# Reading a nanobody interface with the YcgR PilZ domain

The target is the PilZ domain of the flagellar brake protein YcgR from Thauera aminoaromatica.

Target sequence: QRREFYRLQVPLAHELSCLLKAEDLARKPVEVSARVIDIGAGGVAVVVPTGAAEFVIGGTLPACRLALPDGEPIELDLEVRNLNRQTQRNGTEQLRVGLRFAALPRAADTRIQRYIFK

Starting nanobody, numbered sequentially along its chain: EVQLVESGGGVVQPGRSLRLSCAASGFSFRLNFMHWVRQAPGKGLEWIGNINIVGTTRYNPSLKSLVTISRDDSTNTLYLQMNSLRAEDTAIYYCARSFIFIPGSPPDLNLLDYWGKGTLVTVSS

Predicted complex (target, then binder):
């Protein structure tokens, strides 16, 4: 069982999203809609437009909302683990942000595991 | 092709209510903050409010008691309910989208990267 390391790839058509509560360059609050591209037991990877917010590896994004297709969005804290710039097929730049679940309640963990392994 | 098409405008008597719709296609509607903005004759743009990807609404404080914004992600439709209409509510009403929202009122309208063509509401006896 490789459950802990499995990352479900999320196609664009599934429209899985995460509302990020981040900061801009001036440290002012910003809310960003981030498309989820993969999800695992320990976190998500998302994409955002370049420049939408300032992300710092090791920084925490409190009270984000993960919008799974069933039920209410899950409120969770996310920690920035990695950042990669990417160029899309149409030439536009985006930022891939790897995010760890910082303090995941058991009920939320169960919902996420059920989504990944259904 | 991205499209936002407003409907439901027209002539309405003062004191009445009106619901506007905005039909979205050509993009992932549920991944966007959706906004309503209006422009009265001879006036600048006035942000009415928005609704984020999890359904939380924010309103221009001067209009908060008069309007309600909702969305239906299953039909890719944004709604604006307006109550107790007055002559000063005569305007072209636009829907628009964004991927980000900076808290504070009014928001920077330059963040709204695609706009519908608008629907005219005339409040007149």

None of these binders has been made or tested, and every structure and binding effect is a computed prediction.

## 1. Positions 31 and 53

Q: The starting nanobody is the first reference. Its Leu31 in CDR1 rests against target Glu15, Ser17 and Arg35, and its Ile53 in CDR2 against Leu19 and Ser33. Does binding rise with asparagine in place of Leu31 and tyrosine in place of Ile53?

A: No, predicted binding falls sharply, and the mutant has no reliable pose. Lost nonpolar packing or crowding by tyrosine could be responsible.

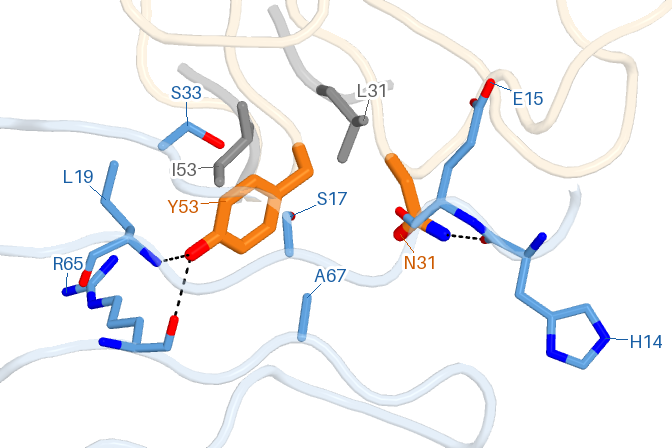
Binder Asn31 and Tyr53 with target Glu15, Ser17 and Leu19, showing old side chains in gray, new ones in orange and target residues in blue. The close-ups each come from a single predicted structure, whose polar contacts are dashed; only those that persist from model to model count as bonds in the text.

## 2. Positions 31, 58 and 103

Q: Binder Leu31 lies against target Glu15, Ser17 and Arg35, Arg58 forms a salt bridge with target Glu31, and Pro103 touches target Pro29. Is the binder stronger with asparagine in place of both Leu31 and Arg58, and valine in place of Pro103?

A: No, it is predicted to be weaker. Asn31 hydrogen-bonds to target Glu15 and Ser17, and Val103 makes a backbone bond with Pro29. These gains may not repay the lost salt bridge and Arg35 packing.

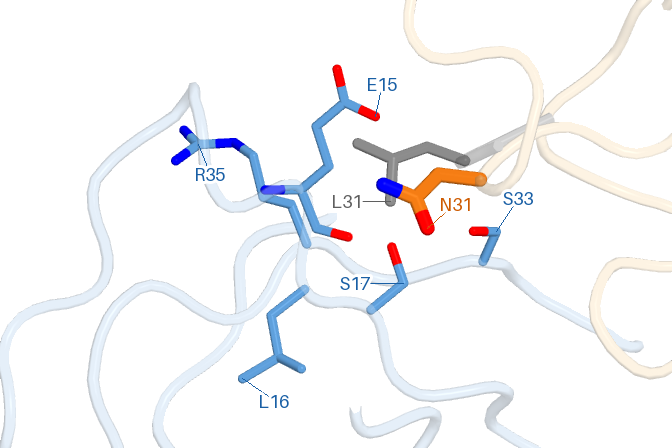
Asparagine in place of Leu31, with target Glu15, Ser17 and Arg35.

## 3. Positions 33, 99 and 103

Q: Binder Phe33 covers target Leu19, Glu31 and Ser33. In CDR3, Phe99 pairs its backbone with target Ser33, and Pro103 meets target Pro29. Is binding worse with alanine in place of Phe33, leucine in place of Phe99 and valine in place of Pro103?

A: No, it is predicted to be equivalent, and the reference stays. Ala33 only grazes the target, but Leu99 reaches target Pro49 and Val103 bonds to the Pro29 backbone. Gains and losses plausibly cancel.

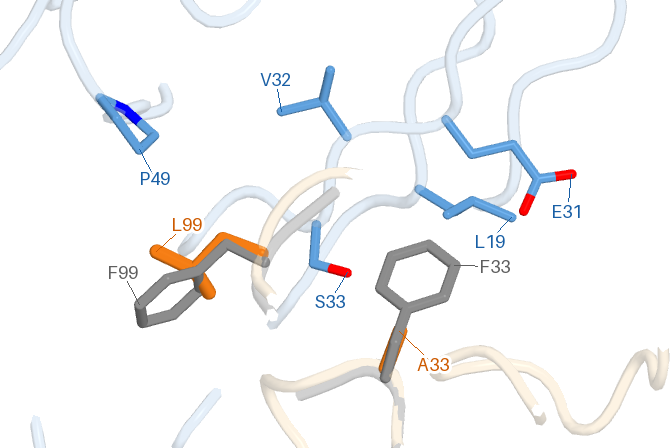
Binder Ala33 and Leu99 with target Leu19, Ser33 and Pro49.

## 4. Positions 100 and 103

Q: Binder Ile100 and Pro103 touch target Ala52 and Pro29, respectively. With tyrosine in place of Ile100 and lysine in place of Pro103, would the complex be more or less stable?

A: Probably less stable, as modelled. Tyr100 adds packing with target Val30 and Val32, and Lys103 bonds to the Pro29 backbone, so the contacts do not explain the apparent decline.

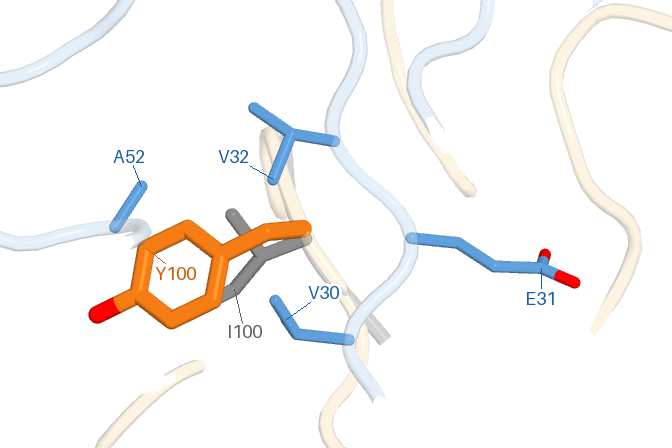
Tyrosine in place of Ile100, with target Val30, Val32 and Ala52.

## 5. Positions 28, 54 and 101

Q: Binder Ser28 hydrogen-bonds to target Glu15, Val54 sits against target Arg65 and Pro73, and Phe101 pairs its backbone with target Glu31. Does binding rise with asparagine in place of Ser28, phenylalanine in place of Val54 and glycine in place of Phe101?

A: No, predicted binding drops steeply, and the binder's placement is uncertain. Glycine may loosen CDR3 where it pairs with the target strand, though the other swaps could matter as much.

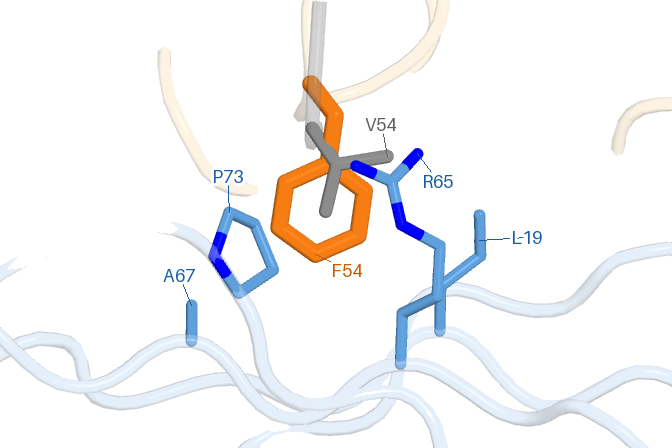
Phenylalanine in place of Val54, with target Leu19, Arg65 and Pro73.

## 6. Positions 31, 54 and 100

Q: Binder Leu31 contacts the target around Ser17, Val54 meets target Arg65 and Pro73, and Ile100 meets target Ala52. Is the binder stronger with tyrosine in place of Leu31, phenylalanine in place of Val54 and tryptophan in place of Ile100?

A: No, it is predicted to be far weaker, with no trustworthy pose. Three aromatic side chains together may be too bulky for sites that held aliphatic ones.

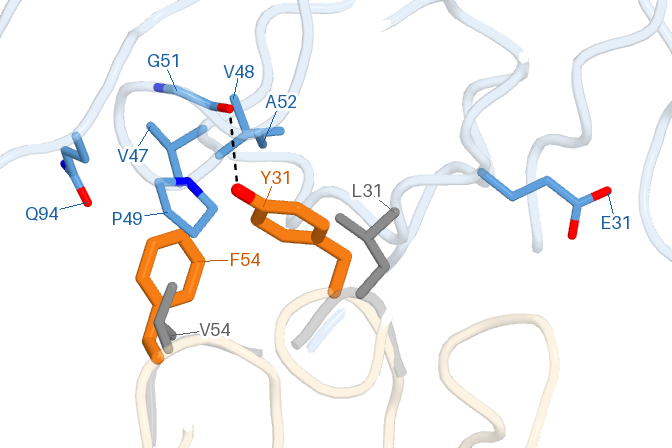
Binder Tyr31 and Phe54, with the old binder laid onto the new pose and target Glu31, Pro49 and Ala52 drawn.

## 7. Positions 33, 99 and 101

Q: Binder Phe33 covers target Leu19, Glu31 and Ser33, while Phe99 and Phe101 pair with the target backbone at Ser33 and Glu31. Is binding worse with alanine in place of Phe33, proline in place of Phe99 and valine in place of Phe101?

A: Yes, it is predicted to be much worse. Backbone pairing persists, but the Phe33 packing goes, as do the Ser28 bond to target Glu15 and the Ile100 contact with target Ala52. Mutant 3 tolerates Ala33, so suspicion falls on the CDR3 swaps, perhaps proline restricting the loop's shape.

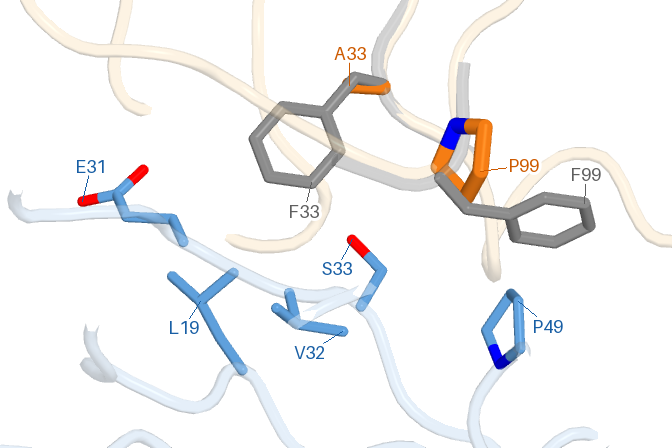
Binder Ala33 and Pro99 with target Leu19, Ser33 and Pro49.

## 8. Positions 101 and 102

Q: Binder Phe101 holds target Glu31 through its backbone, and Ile102 only brushes target Pro29 and Val30. With threonine in place of both Phe101 and Ile102, would the complex be more or less stable?

A: More stable, by prediction, and this mutant becomes the reference. Both positions keep their contacts, while binder Ile100 gains target Val30, Phe33 gains target Val32 and Arg58 loses its salt bridge. Threonine favors an extended backbone and tolerates solvent, which may suit strand pairing, but neither swap is isolated.

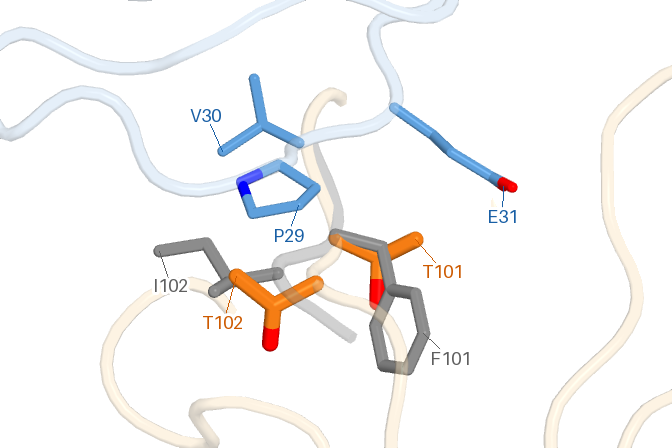
Binder Thr101 and Thr102 with target Pro29, Val30 and Glu31.

## 9. Position 101

Q: Binder Thr101 pairs with the backbone of target Glu31. Does binding rise with asparagine in place of Thr101?

A: No, computed binding falls. Asn101 adds a hydrogen bond to Glu31, yet binder Ile100 loses target Val32 and Val54 loses target Arg65. Threonine's branched shape may support the local backbone better than asparagine does.

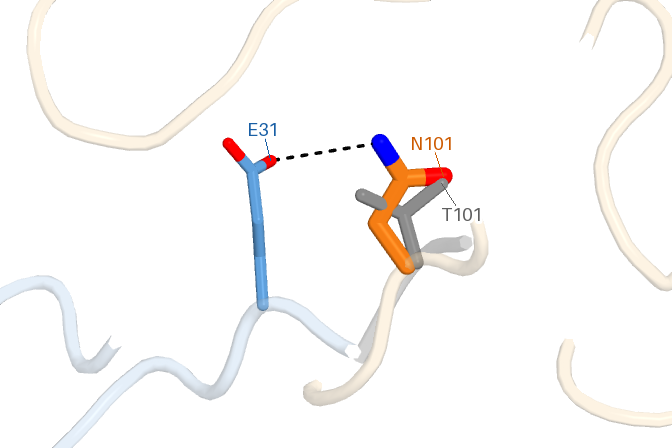
Asparagine in place of Thr101, with target Glu31.

## 10. Positions 99 and 102

Q: Binder Phe99 pairs with target Ser33, and Thr102 skims target Pro29 and Val30. Is the binder stronger with tyrosine in place of Phe99 and proline in place of Thr102?

A: No, it is predicted to be equivalent, so neither swap is kept. Tyr99 touches target Pro49 and Ala52, Pro102 stays peripheral and the Arg58 salt bridge returns, all without evident net benefit.

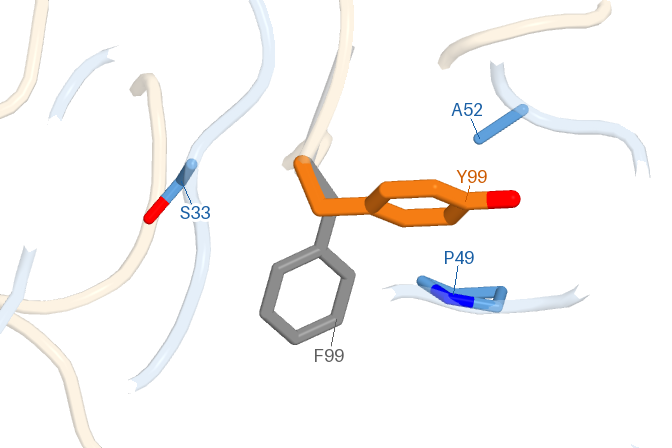
Tyrosine in place of Phe99, with target Ser33, Pro49 and Ala52.

## 11. Positions 28 and 100

Q: Binder Ser28 hydrogen-bonds to target Glu15, and Ile100 lies on target Val30, Val32 and Ala52. Is binding worse with asparagine in place of Ser28 and glutamine in place of Ile100?

A: Yes, it is predicted to be worse. Asn28 loses the hydrogen bond, although binder Arg30 gains a salt bridge to Glu15. Gln100 keeps the same neighbors but brings a polar amide to a nonpolar patch. Either swap could carry the cost.

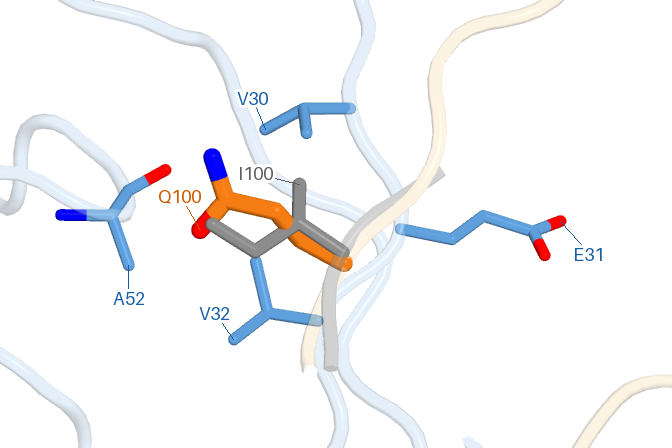
Glutamine in place of Ile100, with target Val30, Val32 and Ala52.

## 12. Positions 33, 103 and 110

Q: Binder Phe33 spans target Leu19 and Glu31 through Ser33, Pro103 touches target Pro29, and Asn110 has no lasting target contact. With alanine in place of Phe33, valine in place of Pro103 and glycine in place of Asn110, would the complex be more or less stable?

A: More stable, as modelled, and all three swaps enter the reference. Val103 bonds to the target Pro29 backbone and reaches Val30, Ala33 makes little contact, and Gly110 makes none that lasts. Binder Arg30 forms a salt bridge with target Glu15, Asn52 bonds to target Glu31, and Val54 reaches target Leu19. Longer strand pairing and room freed by the ring may both help.

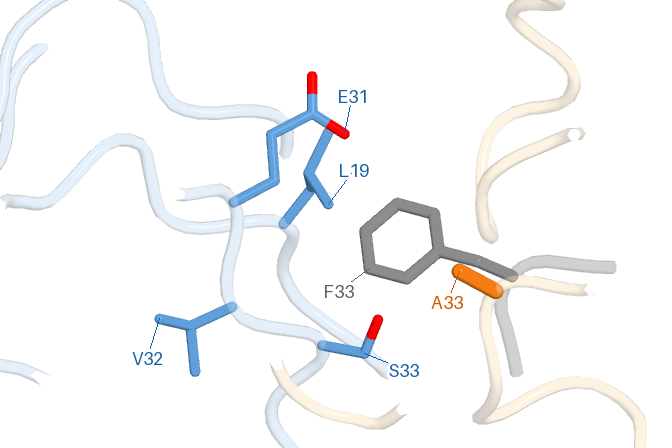
Alanine in place of Phe33, with target Leu19, Glu31 and Ser33.

## 13. Positions 54 and 101

Q: Binder Val54 nestles against target Leu19, Arg65 and Pro73, and Thr101 pairs with target Glu31. Does binding rise with phenylalanine in place of Val54 and aspartate in place of Thr101?

A: No, predicted binding falls a long way, and no dependable pose emerges. Aspartate may repel Glu31, and the larger ring may crowd its neighbors.

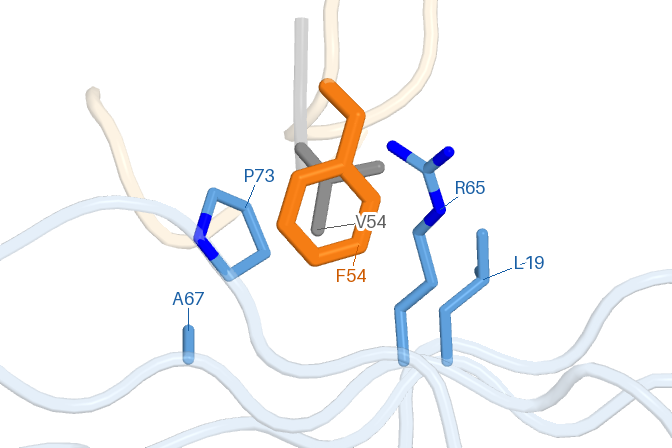
Phenylalanine in place of Val54, with target Leu19, Arg65 and Pro73.

## 14. Position 99

Q: Binder Phe99 pairs with target Ser33 and, in this reference, leans on target Pro49. Is the binder stronger with tyrosine in place of Phe99?

A: No, it is predicted to be weaker. The backbone bond survives, but the Pro49 packing disappears. Tyrosine makes that contact in mutant 10 with no net penalty, so the hydroxyl's cost seems to depend on its surroundings.

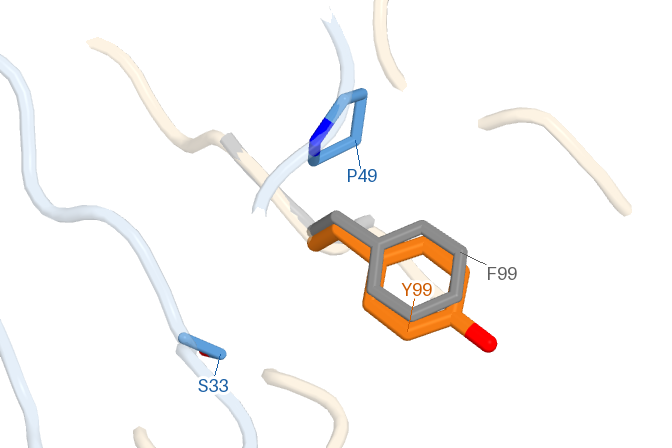
Tyrosine in place of Phe99, with target Ser33 and Pro49.

## 15. Positions 54, 58 and 103

Q: Binder Val54 touches target Leu19, Arg65 and Pro73, Arg58 has its salt bridge to target Glu31, and Val103 holds target Pro29 and Val30. Is binding worse with phenylalanine in place of Val54, histidine in place of Arg58 and lysine in place of Val103?

A: Yes, it is predicted to be worse. Phe54 fits here and adds target Ala67, so its bulk alone need not upset the pose. The likelier costs are that His58 loses the salt bridge and Lys103 lets go of the target.

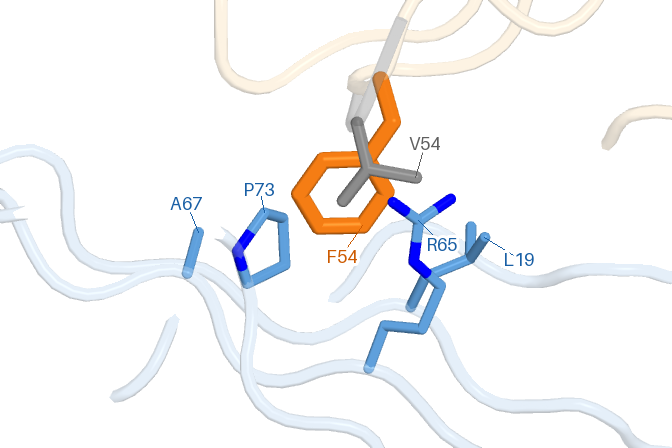
Phenylalanine in place of Val54, with target Leu19, Arg65, Ala67 and Pro73.

## 16. Position 99

Q: Binder Phe99 still contacts target Ser33 and Pro49. With leucine in place of Phe99, would the complex be more or less stable?

A: Slightly more stable, by prediction, and the swap is kept. Leu99 has the same contacts, so they do not explain the gain. A smaller nonpolar side chain may simply fit Pro49 more easily.

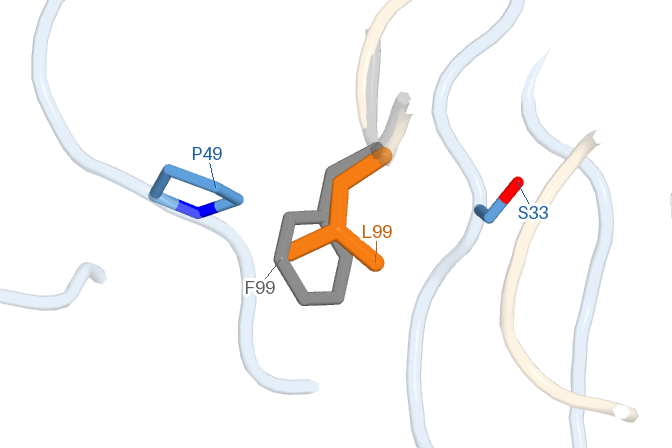
Leucine in place of Phe99, with target Ser33 and Pro49.

## What the predictions favor

Mutant 16 ranks best overall, with predicted binding far better than the starting nanobody's. It carries Ala33, Leu99, Thr101, Thr102, Val103 and Gly110.

Final sequence: EVQLVESGGGVVQPGRSLRLSCAASGFSFRLNAMHWVRQAPGKGLEWIGNINIVGTTRYNPSLKSLVTISRDDSTNTLYLQMNSLRAEDTAIYYCARSLITTVGSPPDLGLLDYWGKGTLVTVSS

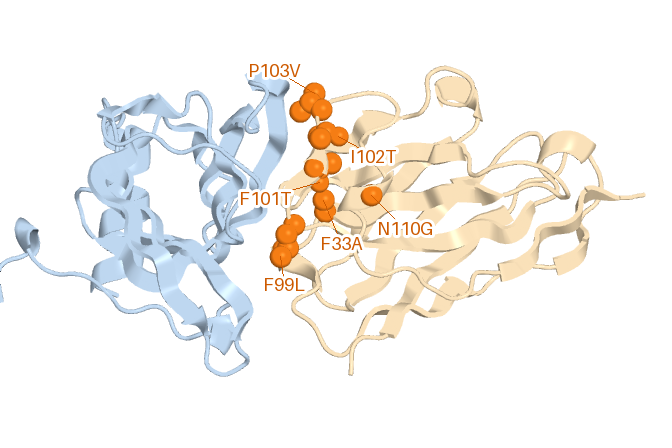
The whole final complex, with the target pale blue, the binder pale orange and side chains that differ from the start as orange spheres.

The predictions favor a CDR3 that pairs with the target strand from Pro29 to Ser33 through the backbones of binder positions 99, 101 and 103. They prefer leucine at 99 against target Pro49, and threonine over asparagine at 101. The best design also has nonpolar Ile100 on target Val30, Val32, Pro49 and Ala52, and Val103 on target Pro29 and Val30. Evidence for these two, as for Ala33, Thr102 and Gly110, comes only from combined swaps.

Around that strand, the favored binder keeps Ser28 and Arg30 as partners for target Glu15, and Asn52 and Arg58 for target Glu31. Aliphatic Leu31, Ile53 and Val54 supply packing around target Ser17, Leu19 and Pro73.

The predictions discourage tyrosine at 99 in the later design. With less certainty about individual causes, they also argue against several bulky aromatics at once, proline at 99, glycine or aspartate at 101, polar side chains at 31 or 100, and replacing Arg58.